# Substitutions in a minibinder against a cupin domain

The surface this binder covers on its target, a cupin type-2 domain-containing protein, is a stretch of β-strands bordered by loops. Every structure and binding effect described here comes from a model, and none is an experimental finding.

Target: MFRTLMIASAMTVCATGAMAEGLVITKNGDRAGMMGSPDLFTGDVYVEMVFENKDPFVVNSGKVTFMPGARSNWHTHPAGQMLIVTEGTGWVQEEGKEKHVMQPGDVVWCPPGVKHWHGATDTTSVTHYAVQQFEDGKNVEWLEPVTDAQFTE

Starting binder, 64 residues: MSEEVRRALRFGGFNPEKLERYFESELFNDEAAEAYYAAAEALEEEGSYRPLLDFAEDLVKELV

This is the structural model for those sequences.
């Protein structure tokens, strides 16, 4: 009993070398920015999401610009936060400790669970990257606003 | 989930793509859906993040 083998001659030219997991380049200027919510920030804050976590690399990062007088609420990070300052001059403070100046090229490491805030000074703006890792589905715990008295003290 | 909600969840420190899997589960019952839509409305109409972040916090605790 002969089975006739039908050979469908379909010459498909493989036109693509693209892969789903290939290198991804997001050009400067191709990221949408947004203003920070007054629920989480005081003053004018502009945020660009520069990296959204991709399993198994569970890191998020934003490029954040604070205008003079602007700052984050107090907050903690379950896996810590790294700030990389690129422009301007800003302040960062751990609860119960002295406020510190941060300037271009500075790297600030806030250990897990340490309550802190960061932002501009009263007279200067600052831009930094913020890098934080997820732990159990969360990378930050937002707390109360930094009052004007706390900001200037 | 709208893009505005996704951004708010990211600011709140959550992963919206992982939370979306919950929306397709039996845990997203009528009561959870009502809470979610009320939270999304507060965000979209008033710019209020707190209800959405509270919802997401409760949800994340269910997934651990």
């Amino acid at each position: 009993m002969f089975r006739t083998l039908m050979i469908a001659s379909a010459m498909t030219v493989c036109a693509t070398g693209a892969m789903a997991e290939g290198l991804v380049i997001t050009k400067n200027g191709d990221r949408a920015g947004m203003m920070g919510s007054p629920d989480l920030f005081t003053g004018d804050v502009y945020v660009e999401m520069v990296f959204e976590n991709k399993d198994p690399f569970v890191v998020n990062s934003g490029k954040v610009t604070f205008m003079p007088g602007a700052r984050s609420n107090w907050h903690t990070h379950p896996a810590g936060q790294m700030l990389i300052v690129t422009e301007g001059t800003g302040w960062v403070q751990e609860e119960g400790k002295e406020k510190h100046v941060m300037q271009p090229g500075d790297v600030v490491w806030c250990p897990p669970g340490v309550k802190h805030w960061h932002g501009a000074t009263d007279t200067t703006s600052v831009t930094h990257y913020a890098v934080q890792q997820f732990e159990d589905g969360k990378n930050v715990e937002w707390l109360e606003p930094v009052t004007d008295a706390q900001f200037t003290e | 989930m709208s893009e505005e909600v996704r951004r708010a969840l990211r600011f709140g420190g959550f992963n919206p793509e992982k939370l979306e899997r919950y929306f397709e589960s039996e845990l997203f019952n009528d009561e959870a859906a009502e809470a979610y839509y009320a939270a999304a409305e507060a965000l979209e109409e008033e710019g209020s993040y707190r209800p959405l972040l509270d919802f997401a916090e409760d949800l994340v605790k269910e997934l651990v």

The target's strands present the nonpolar M34, V47 and M49, while its loops carry the acidic D39, E52, D55 and D136 and the basic K138. Substitutions are always in the binder, and each candidate is made from and compared with the template, the best design so far.

1. What does F11G do at the end of helix 1? It is predicted to be strongly deleterious. F11 rests on target M34 and V47, and its backbone hydrogen-bonds to target W142. With glycine, the binder cannot be placed reliably, perhaps because both nonpolar packing and helix stability suffer.

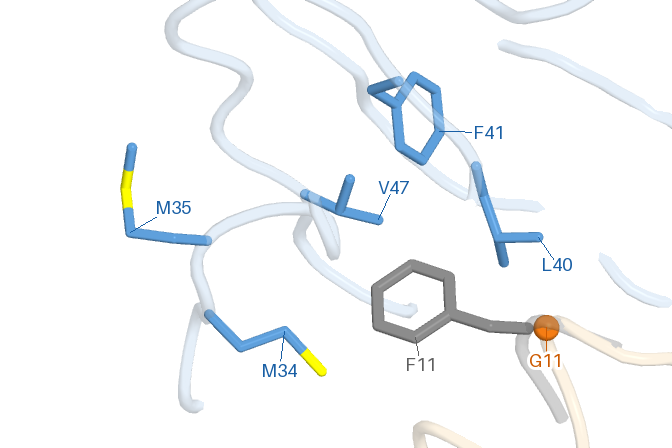
F11G overlaid on the template's pose near target M34 and V47, with the old side chain gray, the new residue orange and target residues blue. Here and below, any dashes link polar atoms that lie close in one sampled model; some don't hold up in repeat predictions, and the text doesn't count them.

2. How does R10V/F14Y fare? The pair is predicted to be beneficial and becomes the template. In helix 1, R10 forms a salt bridge with target E52; V10 instead meets target M49, a suitably nonpolar partner, while binder R6 takes over the bridge. In the following loop, Y14 keeps the packing against target K138 and adds a hydrogen bond. Either substitution could account for the gain.

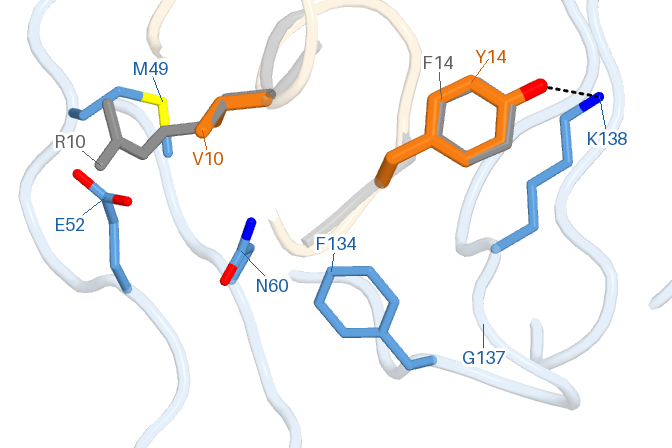
R10V/F14Y with target M49, E52 and K138.

3. What about R7F, also in helix 1? The prediction is strongly deleterious. R7 lies against target M34, and although phenylalanine seems a natural partner for methionine, no dependable binding arrangement emerges. The contacts do not explain why.

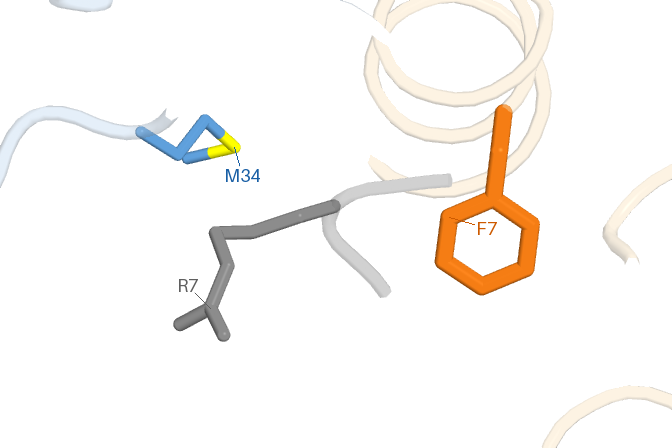
R7F overlaid on the template's pose beside target M34.

4. What follows from R6Q/K18R/E57Q? A strongly deleterious effect is predicted. The original residues form salt bridges with target E52, D55 and K138, respectively, and the candidate's placement is uncertain. Arginine preserves the charge at 18, so the neutral glutamines are likelier culprits, though neither is isolated.

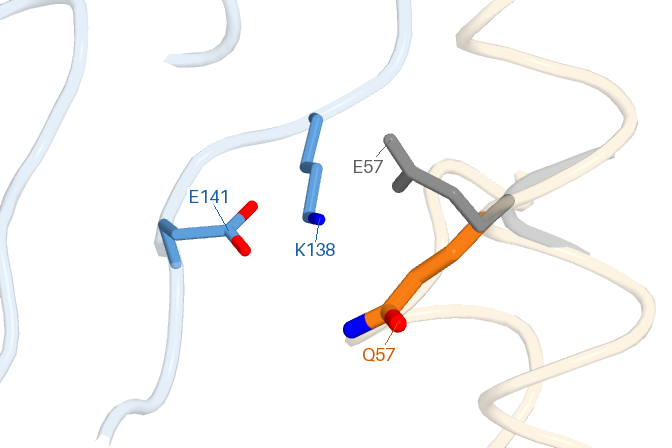
E57Q overlaid on the template's pose near target K138 and E141.

5. And F11Q? This substitution is predicted to be strongly deleterious. The ring now covers target M34, V47 and M49, and replacing it with an amide leaves no convincing complex. This template seems to depend on that nonpolar contact.

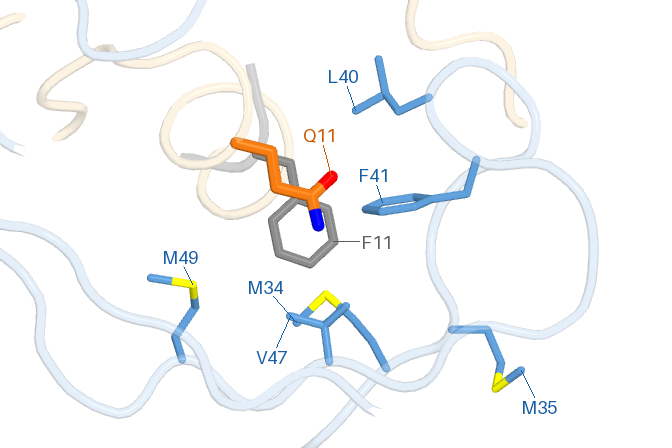
F11Q overlaid on the template's pose near target M34, V47 and M49.

6. What happens with K18A/V60Q? Together they are predicted to be strongly deleterious. Alanine cannot keep the salt bridge from helix 2 to target D55, and V60, in helix 4, only grazes target D136 and G137. The binder's position becomes doubtful, and either change could be responsible.

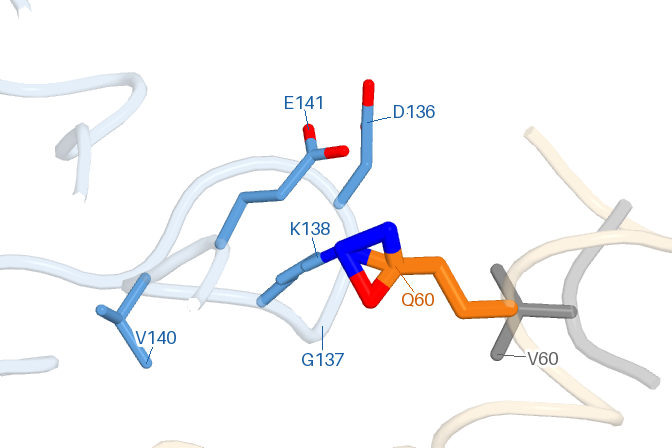
V60Q near target D136, G137 and K138.

7. What does V64Y do at the C-terminus? It is predicted to be beneficial and is carried forward. Valine touches target D136, whereas tyrosine extends to G137 too. The broad ring plausibly covers this loop better, although binder Y14 loses its hydrogen bond to target K138.

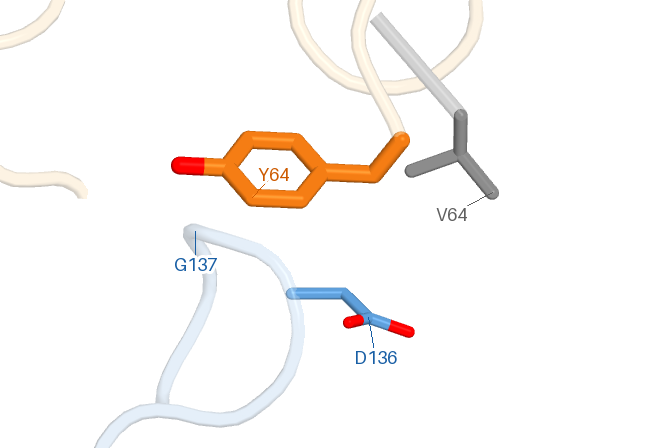
V64Y beside target D136 and G137.

8. How does Y64Q compare? The model predicts a deleterious effect. Glutamine stays against target D136 and hydrogen-bonds to its backbone, but gives up G137. Here the new bond apparently does not make up for the ring.

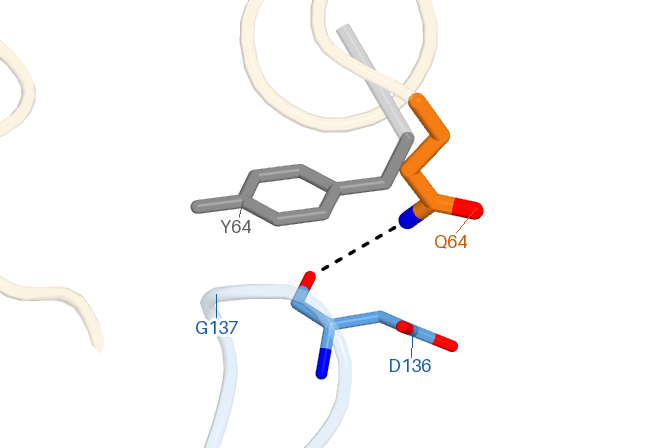
Y64Q beside target D136 and G137.

9. What comes of R7F/K18L/Y49V? The combination is predicted to be beneficial and becomes the template. Where R7 meets target M34, F7 spreads across A32, G33, M34 and M49. L18 abandons the bridge to target D55. In helix 4, V49 loses target L40 but keeps S37 and D39, and binder R50 gains a hydrogen bond to the D39 backbone. R7F alone is deleterious in candidate 3, so its effect appears to depend on the surrounding sequence.

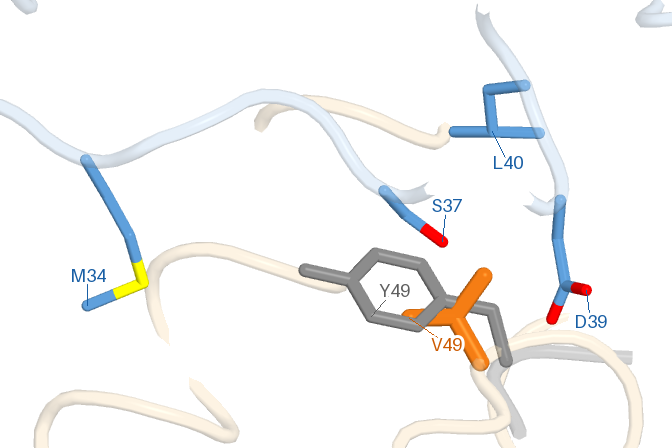
Y49V near target S37, D39 and L40.

10. What is the effect of V10F/Y64Q? It is predicted to be strongly deleterious. F10 reaches beyond target M49 to the polar E52 and N60, Q64 hardly meets target D136, and binder E57 stops packing on target K138. The drop exceeds that of Y64Q in candidate 8, suggesting that the ring fits poorly at 10, though the templates differ.

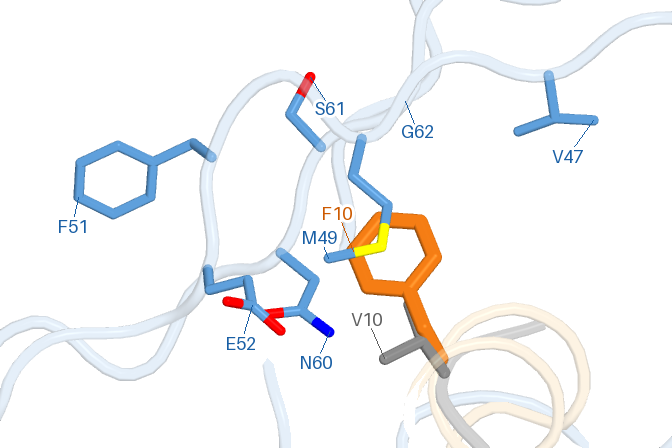
V10F among target M49, E52 and N60.

11. What about E4L, early in helix 1? A deleterious outcome is predicted. Leucine packs against target M34, which glutamate only brushes, and binder V60 picks up target K138. However, binder R50 loses its bond to target D39. Added nonpolar contact evidently need not improve the whole interface.

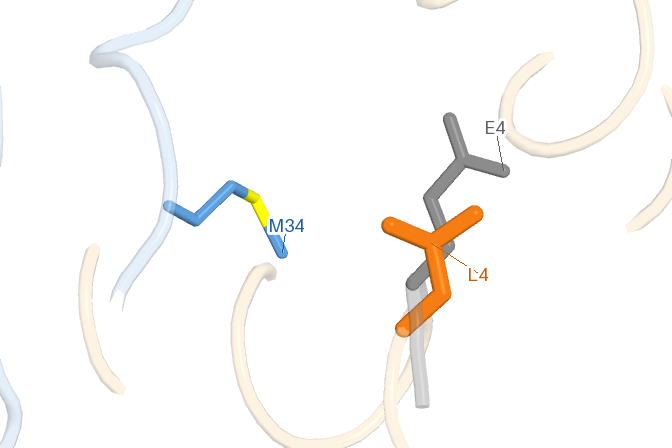
E4L beside target M34.

12. Where does E4A/R6E/Y64F lead? The result is predicted to be strongly deleterious. No reliable complex is obtained. A4 replaces a marginal contact and F64 retains a ring, whereas E6 puts a negative charge where arginine pairs with target E52. Repulsion is a reasonable but untested explanation.

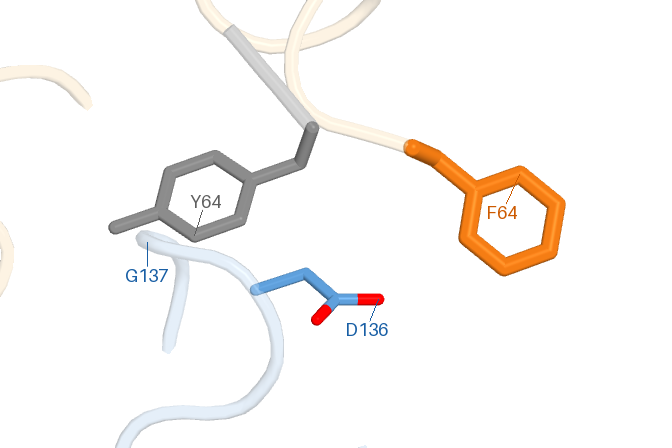
Y64F overlaid on the template's pose beside target D136 and G137.

13. How about F7Y/Y14I/E57R? These substitutions are predicted to be strongly deleterious. The model cannot settle on a placement. Y7 brings a hydroxyl toward the target's methionines, I14 removes the ring lying on target K138, and R57 turns a salt bridge with that lysine into likely repulsion. Their shares cannot be separated.

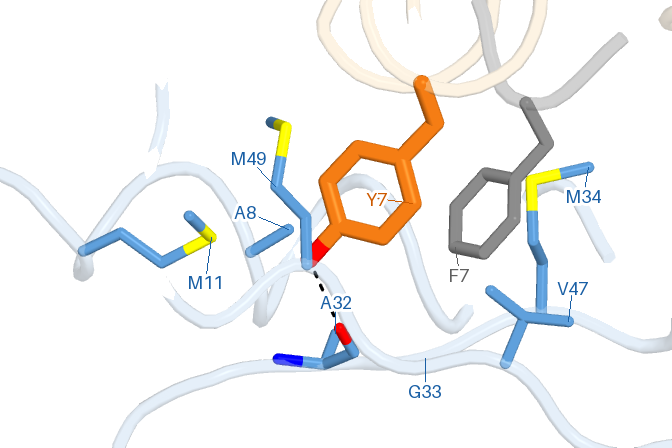
F7Y near target A32, G33, M34 and M49.

14. What does F7I/F11I/E57V give? The prediction is deleterious. I7 keeps target M34 and M49 but loses A32 and G33, while I11 packs on target M34, F41, V47 and M49. V57 forfeits the bridge to target K138, although binder Y14 regains its hydrogen bond there. Reduced coverage at 7 or the missing charge may be the cost.

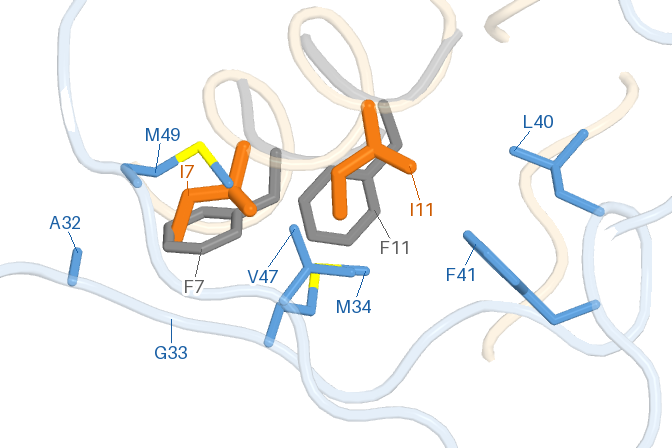
F7I/F11I among target A32, M34, F41, V47 and M49.

15. What of F11Q/Y64Q together? The pair is predicted to be roughly neutral, and the template stays. Q11 trades packing on target G36 and V47 for hydrogen bonds to the backbone of M35 and S37, keeping the W142 bond. Q64 makes little contact with target D136. The contrast with candidate 5 may reflect F7 now covering the target's methionines.

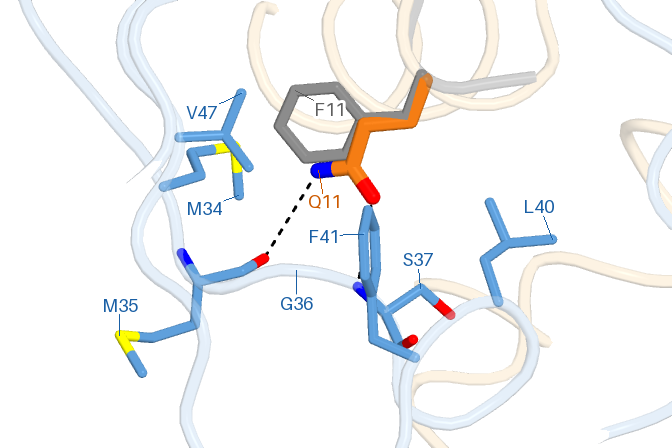
F11Q near target M35, S37 and V47.

16. How does P16I/R50K/Y64Q turn out? It is predicted to be beneficial and becomes the template. Position 16, in helix 2, has no lasting target contact before or after. K50 loses arginine's bond to target D39, and Q64 keeps target D136 but not G137. Meanwhile binder E4, R6 and F7 gain packing on target M34, M49 and V47, respectively. Helix 1 may be seated better, but no single substitution can be credited.

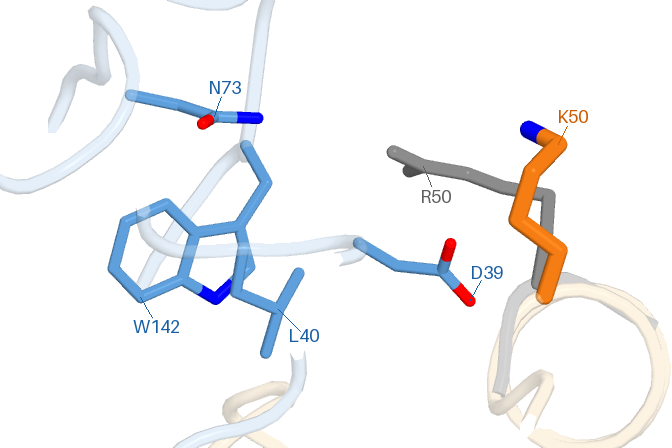
R50K near target D39 and L40.

17. And F11Q/N15S/E17D? The set is predicted to be about neutral and is not kept. Q11 exchanges packing on target V47, E48, M49 and G62 for a hydrogen bond to the S37 backbone. S15 preserves the loop's contacts with target F134 and G137. D17 still bonds to target N53 and no longer sits close to the like-charged D55. Gains and losses may cancel.

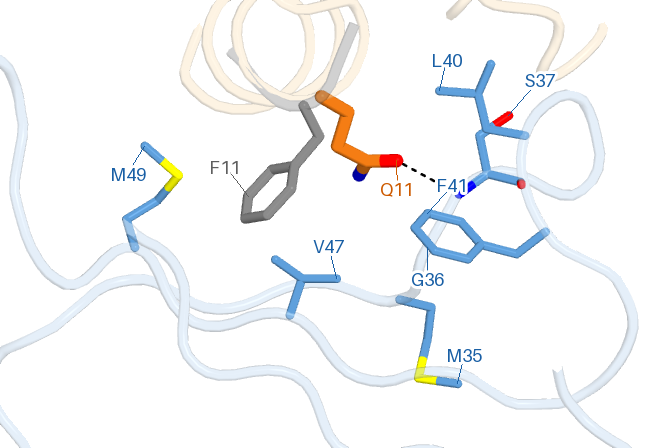
F11Q near target S37, V47 and M49.

18. What does F7D/F11I/N15Q do? A strongly deleterious effect is predicted. D7 retains only target M34 from the ring's broad footprint. I11 packs on target M34, F41 and V47, and Q15 adds target N53, but binder E4, R6 and E17 lose contacts. Putting a carboxylate on a nonpolar patch is the likeliest cause, though it is not tested alone.

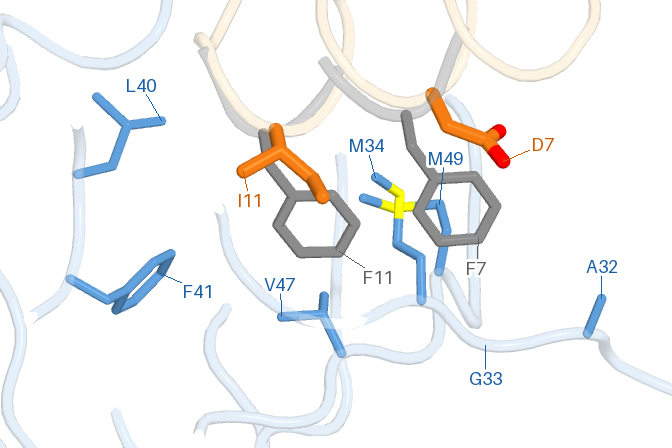
F7D/F11I among target A32, M34, V47 and M49.

The best design overall is candidate 16, which is predicted to be far better than the start and has a confidently modelled interface. It carries R7F/R10V/F14Y/P16I/K18L/Y49V/R50K/V64Q.

Final binder: MSEEVRFALVFGGYNIELLERYFESELFNDEAAEAYYAAAEALEEEGSVKPLLDFAEDLVKELQ

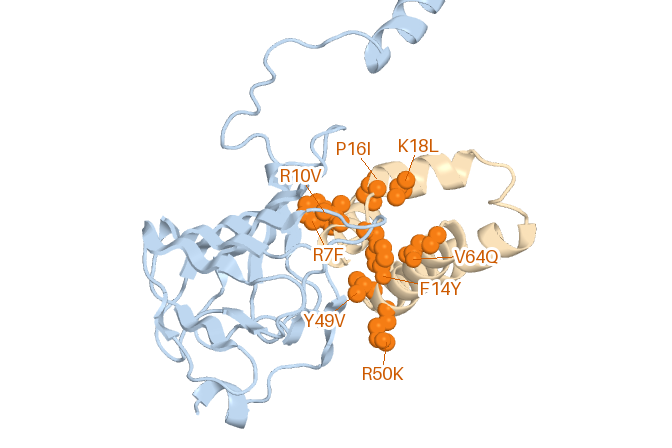
The final complex, with the target pale blue, the binder pale orange and side chains that differ from the start as orange spheres.

What, then, does this target want? The predictions favor a nonpolar face on helix 1 over target M34, V47 and M49: phenylalanine at 7 in a supporting sequence, a compact valine at 10, and phenylalanine at 11, where glutamine is tolerated only in the later templates. Around this core they favor binder R6 opposite target E52, and binder Y14 and E57 against target K138. Backbone hydrogen bonds from binder positions 11, 13, 15 and 49 reach target W142, N139, G137 and D39. The bridge to target D55 is dispensable, and the preference at binder position 64 depends on context.

The predictions argue against glycine at 11 and, less certainly because other substitutions accompany them, against an acid at 7, a large ring at 10, and removing or reversing the charges at 6 and 57.